# Designing a nanobody against ThiS

The target was ThiS from Fusobacteriaceae, a sulfur carrier protein of thiamine biosynthesis.

Target sequence: MNIILNGEKYEISKDNITVEELLNELSVKWNIDLSGAVVLVNDEIVKKNNWKTEKIAEDYHLEVLSFVSGG

Starting nanobody: QVQLVESGGGLVQAGGSLRLSCAASGRTPDIRLFGWYRQAPGKQRELVAAIARTGSPDYGDFVKGRFTISRGNAKNTVYLQMNSLSVEDTAVYYCAAVLRTKRGDSGRTRLPYSYWGQGTQVTVSS

Folding the sequences together gives this model.
């Protein structure tokens, strides 16, 4: 499944995943704590309480934004 | 490239209100997210509020409806209206902005670069 992540095409390793599952994958890949991130799905903020249930689909635009984890 | 300048901080009595402003200068054609963060002495920096380009807001749990984030008409300014302030709200408040990434490196995924202001002190006296 392909999405646009932070302005780049990104291939997700499996279909039918949630925002939380994606963040777990990215946290491992980037070696960074994303628990404090702000996530946008198609330009709308997805609240942390909804990460477990917000599903990701083909060609979605996601932005994962975090200053706390950077520094 | 982008500078953020906070204003509106100061000393206020408990129960009072303050309105913080943050102006972005420089070339800021596509700020994806504005945020307000705060840091009290000895504590970690924490999210107060964020607002997306569309006007969609989010708030930290401790806000409990007391604060409102908004963007100015030109979308280069963000505001934080703080009502019902208590001593626990005493902190340095930081404005932050995330801009559209011009391009990512091929095959490399990175968090977008964020810009921070210098902070403005908010002190709530009992």
């Amino acid at each position: 499944m392909n999405i646009i992540l932070n302005g780049e095409k990104y291939e997700i390793s499996k279909d039918n995943i949630t925002v939380e599952e994606l963040l777990n994958e990215l946290s491992v890949k980037w070696n960074i704590d994303l628990s404090g991130a702000v996530v946008l799905v198609n330009d709308e903020i997805v609240k942390k309480n909804n990460w477990k249930t917000e599903k990701i689909a083909e060609d979605y635009h996601l932005e994962v934004l975090s200053f706390v984890s950077g520094g | 490239q982008v500078q953020l300048v906070e204003s509106g901080g100061g000393l206020v009595q408990a129960g009072g209100s303050l309105r913080l402003s943050c102006a972005a200068s420089g070339r800021t054609p596509d700020i994806r997210l504005f945020g307000w963060y705060r840091q009290a002495p000895g504590k970690q920096r924490e999210l107060v509020a964020a607002i997306a380009r569309t006007g969609s807001p989010d708030y930290g749990d401790f806000v409990k409806g007391r604060f409102t984030i908004s963007r100015g008409n030109a979308k280069n300014t963000v505001y934080l209206q703080m009502n019902s302030l208590s001593v626990e709200d005493t902190a340095v408040y930081y404005c932050a902005a995330v801009l559209r990434t011009k391009r990512g490196d091929s095959g490399r995924t990175r968090l977008p670069y964020s810009y921070w202001g210098q902070g403005t002190q908010v002190t709530v006296s009992s």

The site on ThiS combined nonpolar residues (Val38, Leu40, Ile45, Leu65, Phe67) with acidic ones (Asp43, Glu44, Glu63) and the basic Lys47 and Lys48. All structures and binding outcomes here were computed, and none was measured.

Numbering is sequential along each chain, without an antibody scheme. Every replacement was made in the binder, starting from the best design so far, and was carried forward only where stated.

## Trial 1

Serine in place of Thr54, with isoleucine in place of Pro112, brought no clear departure from the starting design's predicted affinity. In CDR2, Thr54 had hydrogen-bonded to the backbone of target Asp43, whereas serine only grazed target Glu44. In CDR3, isoleucine kept proline's packing against target Leu65 but not Asn6. These losses seemed tolerable here.

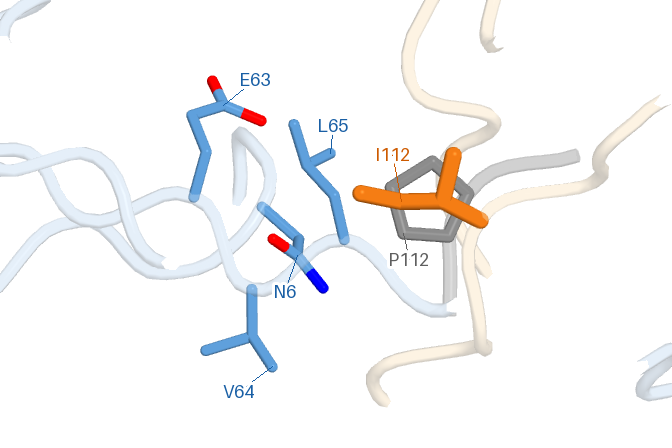
Isoleucine (orange) in place of Pro112 (gray), with target Asn6, Glu63, Val64 and Leu65 in blue. These views use one predicted model apiece and draw its polar contacts as dashes; a bond that most other predictions lack is treated as absent in the text.

## Trial 2

With phenylalanine in place of Leu33 and proline in place of Asp105, the modelled interface was plausibly less stable. Leu33, in CDR1, had rested against target Val38 and Leu65, while Asp105, in CDR3, had brushed target Glu8. The variant could not be placed reliably. The ring may have crowded the interface, or proline may have distorted its loop.

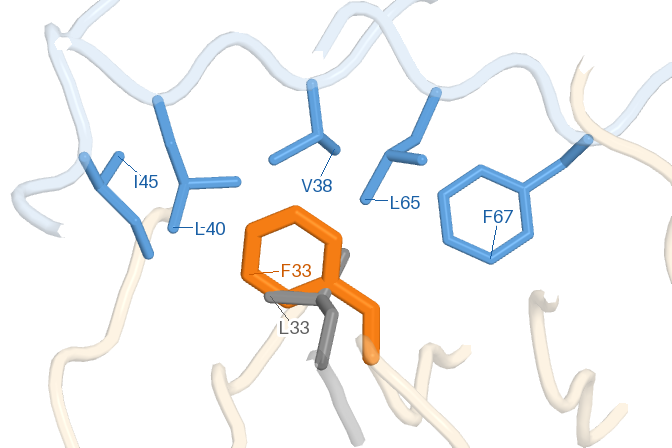
Phenylalanine in place of Leu33, with target Val38, Ile45 and Leu65.

## Trial 3

The binder received threonine in place of Asp105 and asparagine in place of Leu111, and its predicted affinity held steady. Position 105 stayed peripheral. Polar asparagine gave up leucine's packing against target Trp30, Ile32 and Val64. The binder shifted, losing the backbone hydrogen bond from its Arg110 to target Asn6, but a new salt bridge from its Asp61 to target Lys48 perhaps compensated.

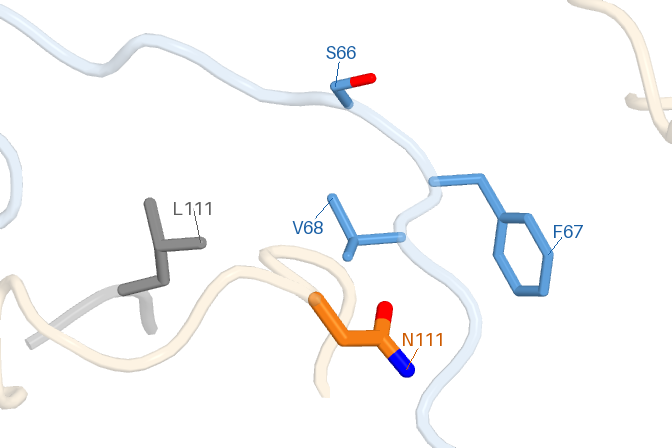
Asparagine in place of Leu111, with target Ser66, Phe67 and Val68 and the old binder overlaid on the new pose.

## Trial 4

When leucine was introduced in place of Ile51 and serine in place of Arg103, the computed verdict was essentially no change. Before and after, position 51 only skimmed target Ile45, and position 103 target Glu8, so there was probably little to lose.

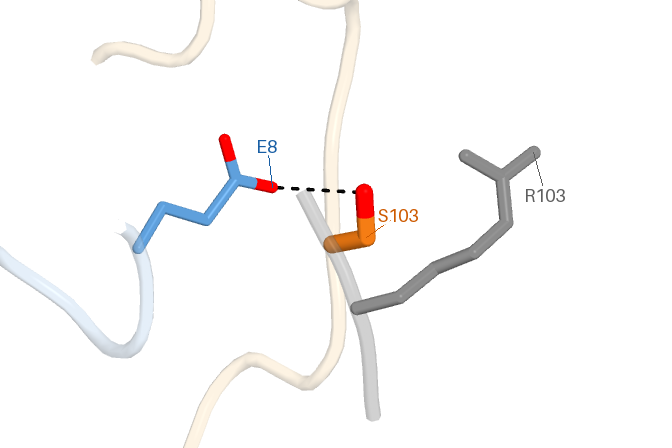
Serine in place of Arg103, with target Glu8.

## Trial 5

Asparagine in place of Gly104, with tyrosine in place of Leu111, left predicted affinity about level with the best design so far. Position 104 lost a faint contact with target Glu8, while tyrosine's ring preserved packing against target Trp30 and Ile32. Gains elsewhere, including a salt bridge from binder Asp58 to target Lys47, may have offset the bridge lost between binder Arg32 and target Asp43.

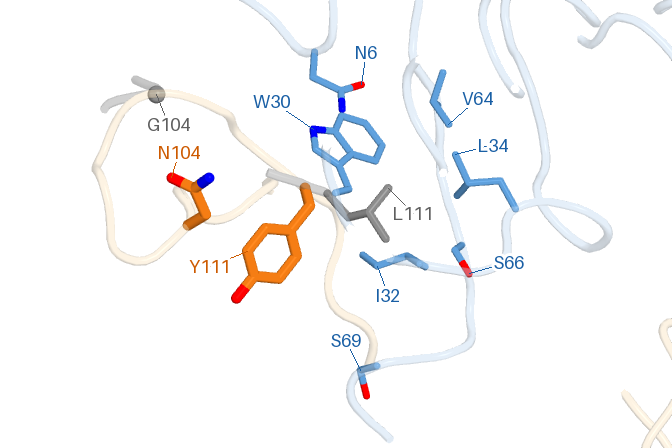
Tyrosine in place of Leu111 and asparagine in place of Gly104, with target Trp30, Ile32 and Val64.

## Trial 6

With alanine in place of Val98 and asparagine in place of Leu111, the modelled interface was plausibly as stable as before. The smaller alanine scarcely reached target Leu65, valine's packing partner. Asparagine left the target's Trp30 patch and settled against Leu65, possibly making up the difference.

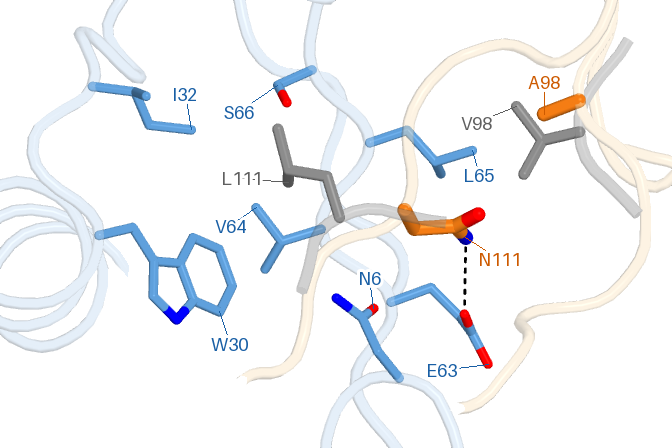
Asparagine in place of Leu111 and alanine in place of Val98, with target Trp30, Val64 and Leu65.

## Trial 7

The binder took leucine in place of Pro57 and histidine in place of Arg108, and its expected affinity stayed about the same. Leucine, like proline, hardly met target Ile45, and histidine lost arginine's glancing contact with target Glu8. Neither original side chain appeared to contribute much in this pose.

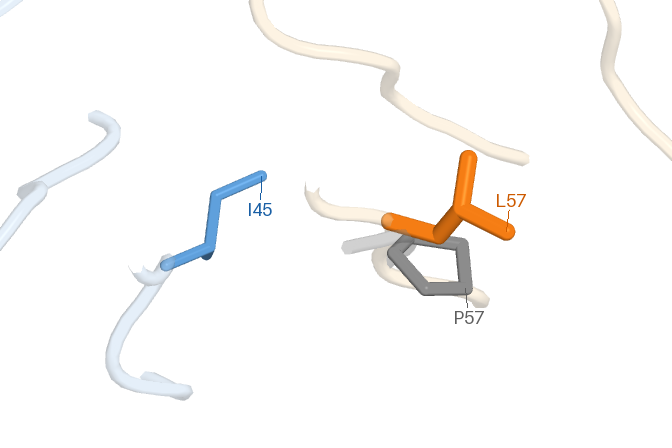
Leucine in place of Pro57, with target Ile45.

## Trial 8

With isoleucine in place of both Arg32 and Pro112, the verdict for predicted binding was improvement, and both replacements were carried forward. Arg32 had formed salt bridges with target Asp43 and Glu63. Isoleucine instead packed against target Leu40 and Glu63, suggesting that a branched hydrocarbon suited this partly nonpolar spot. Position 112 moved from target Asn6 and Leu65 to Val68.

Binder Arg100 took over the pairing with target Asp43, and binder Leu111 gained a backbone hydrogen bond with target Ser66. Ile112 had brought no gain in trial 1, which hinted at position 32, but neither replacement was tested alone.

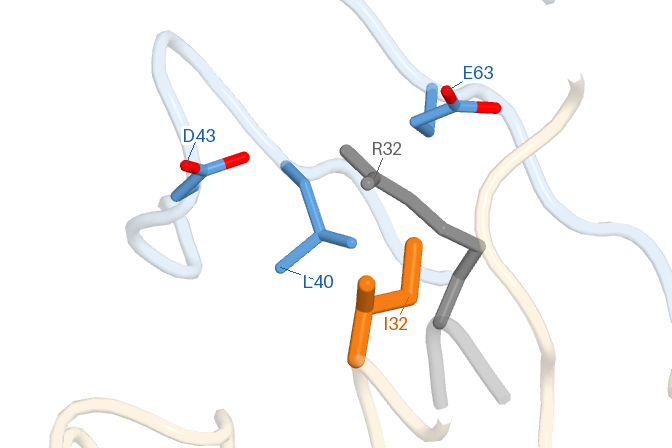
Isoleucine in place of Arg32, with target Leu40, Asp43 and Glu63.

## Trial 9

Phenylalanine in place of Thr109, with tryptophan in place of Ile112, roughly matched the best design so far in predicted affinity. Thr109 by then lacked a stable partner, whereas phenylalanine lay against target Leu5, Tyr10 and Trp30. Tryptophan, however, loosened the packing with target Val68. The effects may have cancelled.

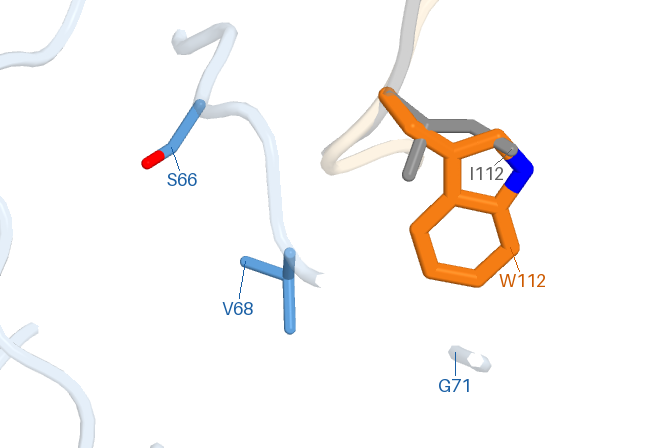
Tryptophan in place of Ile112, with target Ser66, Val68 and Gly71.

## Trial 10

With phenylalanine in place of Ile51 and lysine in place of Tyr113, the modelled interface was plausibly far less stable. No dependable binding arrangement emerged. Ile51 had only grazed target Ile45, and Tyr113 target Val38 and Ser66, so contacts did not explain the large drop. Either residue may have supported the nanobody's own structure.

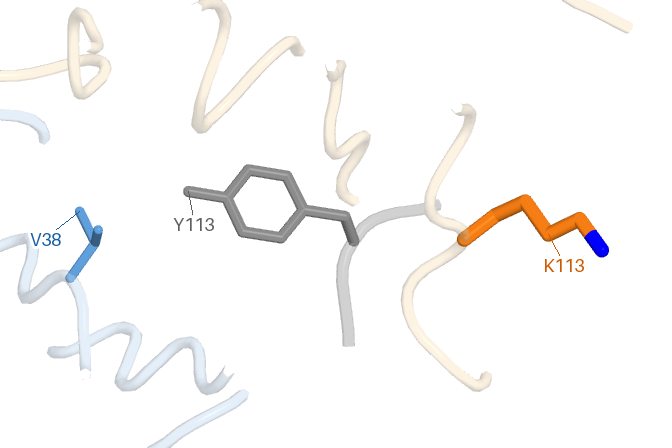
Lysine in place of Tyr113, with target Val38 and the variant overlaid on the earlier pose.

## Trial 11

The binder was modified with threonine in place of Pro57 and glutamate in place of Asp58, and its predicted affinity rose. Proline had made only light contact, whereas threonine hydrogen-bonded to target Lys47 through both backbone and side chain. Unlike proline, threonine offers a backbone NH and a hydroxyl; the leucine of trial 7 lacked the hydroxyl.

The longer glutamate kept aspartate's packing against target Ile45 and Lys47 and added a hydrogen bond to the backbone of target Lys48. Either replacement could have helped, and both were kept.

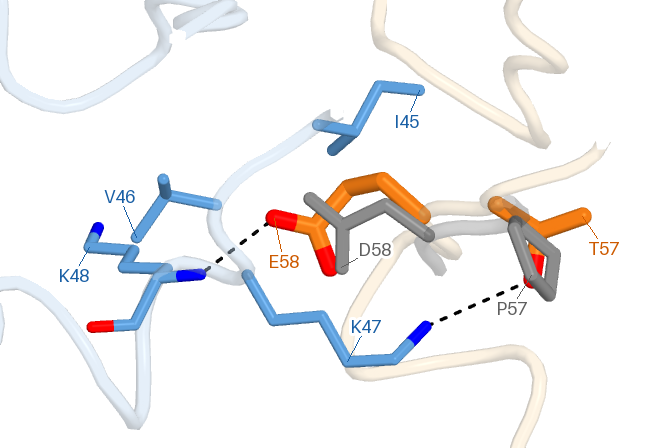
Glutamate in place of Asp58 and threonine in place of Pro57, with target Ile45, Lys47 and Lys48.

## Trial 12

When lysine was introduced in place of Ser56 and isoleucine in place of Arg108, the computed verdict was impairment. The small serine had hydrogen-bonded to target Glu44 and the backbone of target Ile45. Lysine merely leaned against Glu44, forming no salt bridge despite its opposite charge. Isoleucine lost arginine's packing against target Trp30, which may also have mattered.

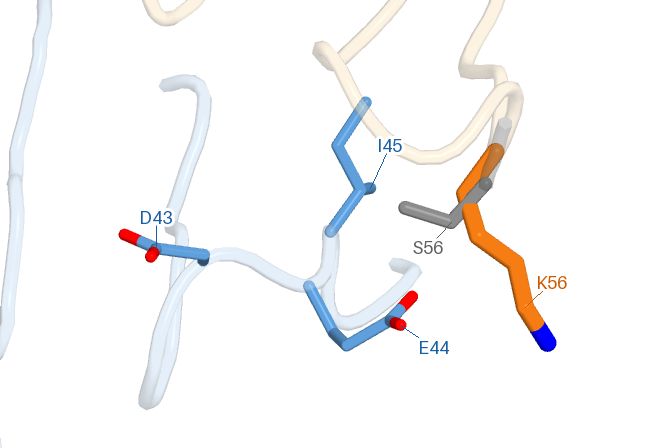
Lysine in place of Ser56, with target Asp43, Glu44 and Ile45.

## Trial 13

Tryptophan in place of Ser56, with methionine in place of Glu58, brought a steep decline in predicted affinity from the best design so far. The variant found no convincing position on ThiS. Both original residues had hydrogen-bonded along the target's Glu44 to Lys48 stretch. Tryptophan was probably too bulky there, and methionine is a poor hydrogen-bond partner.

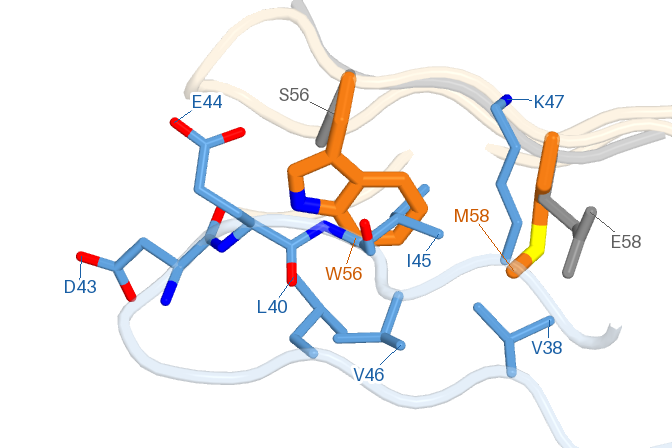
Methionine in place of Glu58 and tryptophan in place of Ser56, overlaid on the earlier pose with target Glu44, Ile45 and Lys47.

## Trial 14

With asparagine in place of Leu111 and isoleucine in place of Ser114, the modelled interface was plausibly more stable, and both were retained. Position 111 surrendered its hydrophobic packing and its backbone bond to target Ser66. Isoleucine met the ring of target Phe67, where serine had made no lasting contact.

The binder shifted, bringing its Val98 against target Phe67, its framework Gln44 against target Val68, and its Arg53 into a salt bridge with target Asp43. Asn111 had brought no gain in trials 3 and 6, making Ile114 the likelier contributor, though it was never isolated.

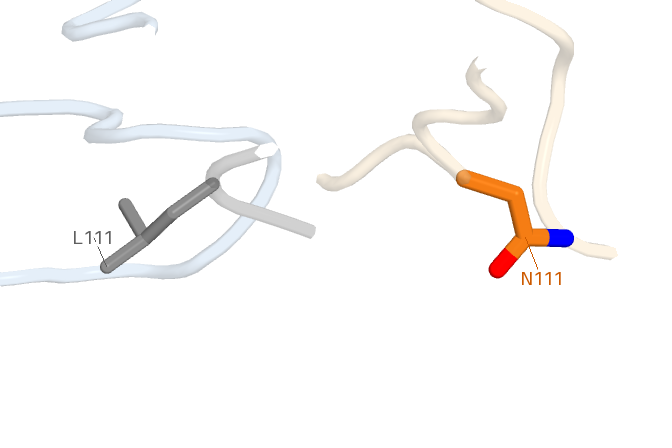
Asparagine in place of Leu111, with the old binder overlaid on the new pose.

## Trial 15

The binder received serine in place of Thr54 and alanine in place of Val98, and its predicted affinity fell. Serine still held target Asp43 but lost threonine's hydrogen bond and packing with Glu44. Alanine kept target Leu65 but lost Phe67. The pose shifted, separating binder Ile32 from target Leu40. Each replacement had been tolerated earlier, perhaps because these positions then did less.

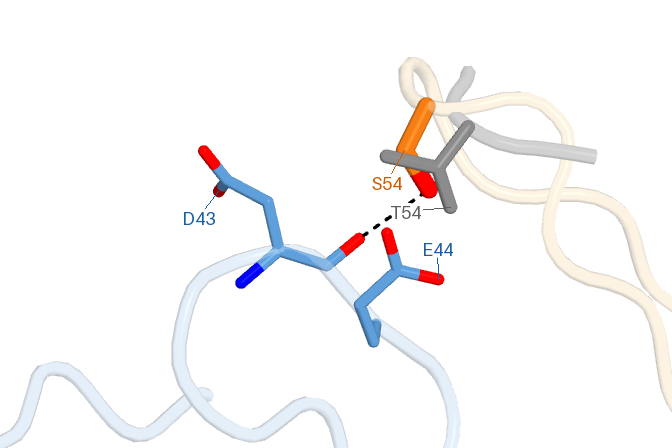
Serine in place of Thr54, with target Asp43 and Glu44.

## Trial 16

With leucine in place of Arg108 and glutamate in place of Ile114, the verdict for predicted binding was impairment. Arg108 had come to lie against target Ile4 and His61, hydrogen-bonding to His61 and the Asp59 backbone, which leucine's side chain could not do. Charged glutamate was probably a poor substitute for isoleucine against target Phe67. Neither newcomer held a contact, and the binder shifted.

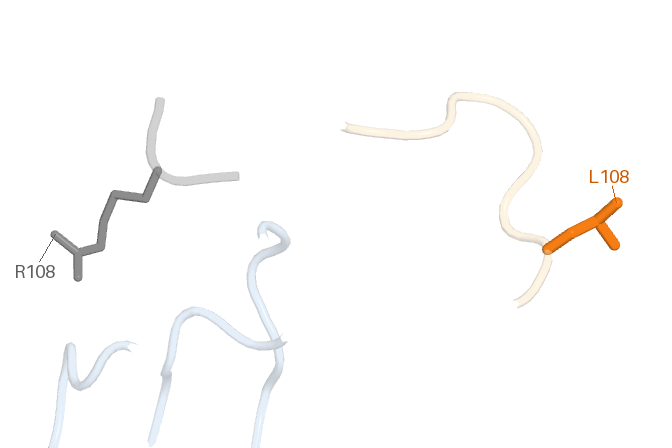
Leucine in place of Arg108, with the old binder overlaid on the new pose.

## What ThiS wanted from a binder

The overall best design came from trial 14 and carried Ile32, Thr57, Glu58, Asn111, Ile112 and Ile114. It was predicted to bind far better than the start, with a confidently modelled interface.

Final sequence: QVQLVESGGGLVQAGGSLRLSCAASGRTPDIILFGWYRQAPGKQRELVAAIARTGSTEYGDFVKGRFTISRGNAKNTVYLQMNSLSVEDTAVYYCAAVLRTKRGDSGRTRNIYIYWGQGTQVTVSS

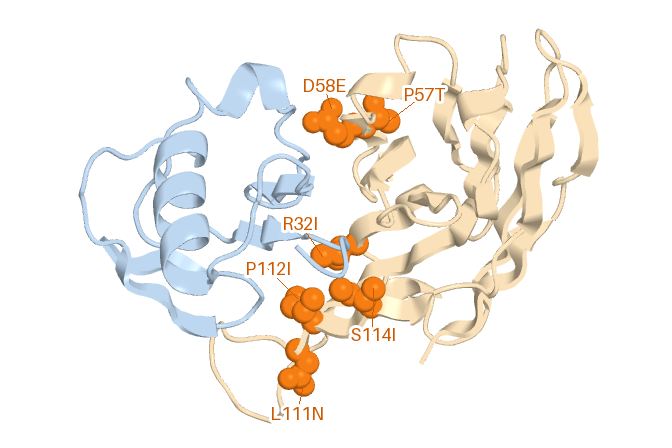
The final complex, with ThiS pale blue, the binder pale orange and side chains that differ from the start as orange spheres.

The predictions favored hydrogen-bonding side chains in CDR2 (Thr54, Ser56, Thr57, Glu58) along the target's Asp43 to Lys48 stretch. They also favored aliphatic residues at binder positions 32 and 33, against target Leu40 and Val38, and nonpolar or aromatic ones at 37, 98, 114 and 116, around target Phe67. Binder arginines 53 and 100 paired with target Asp43, while Arg108 reached target His61. Binder position 111 was permissive.

The changes to avoid, each seen only in paired replacements, were bulk at binder positions 33, 51 or 56, nonpolar residues at 58 or 108, proline at 105, charge at 113 or 114, and trimming 54 and 98 together.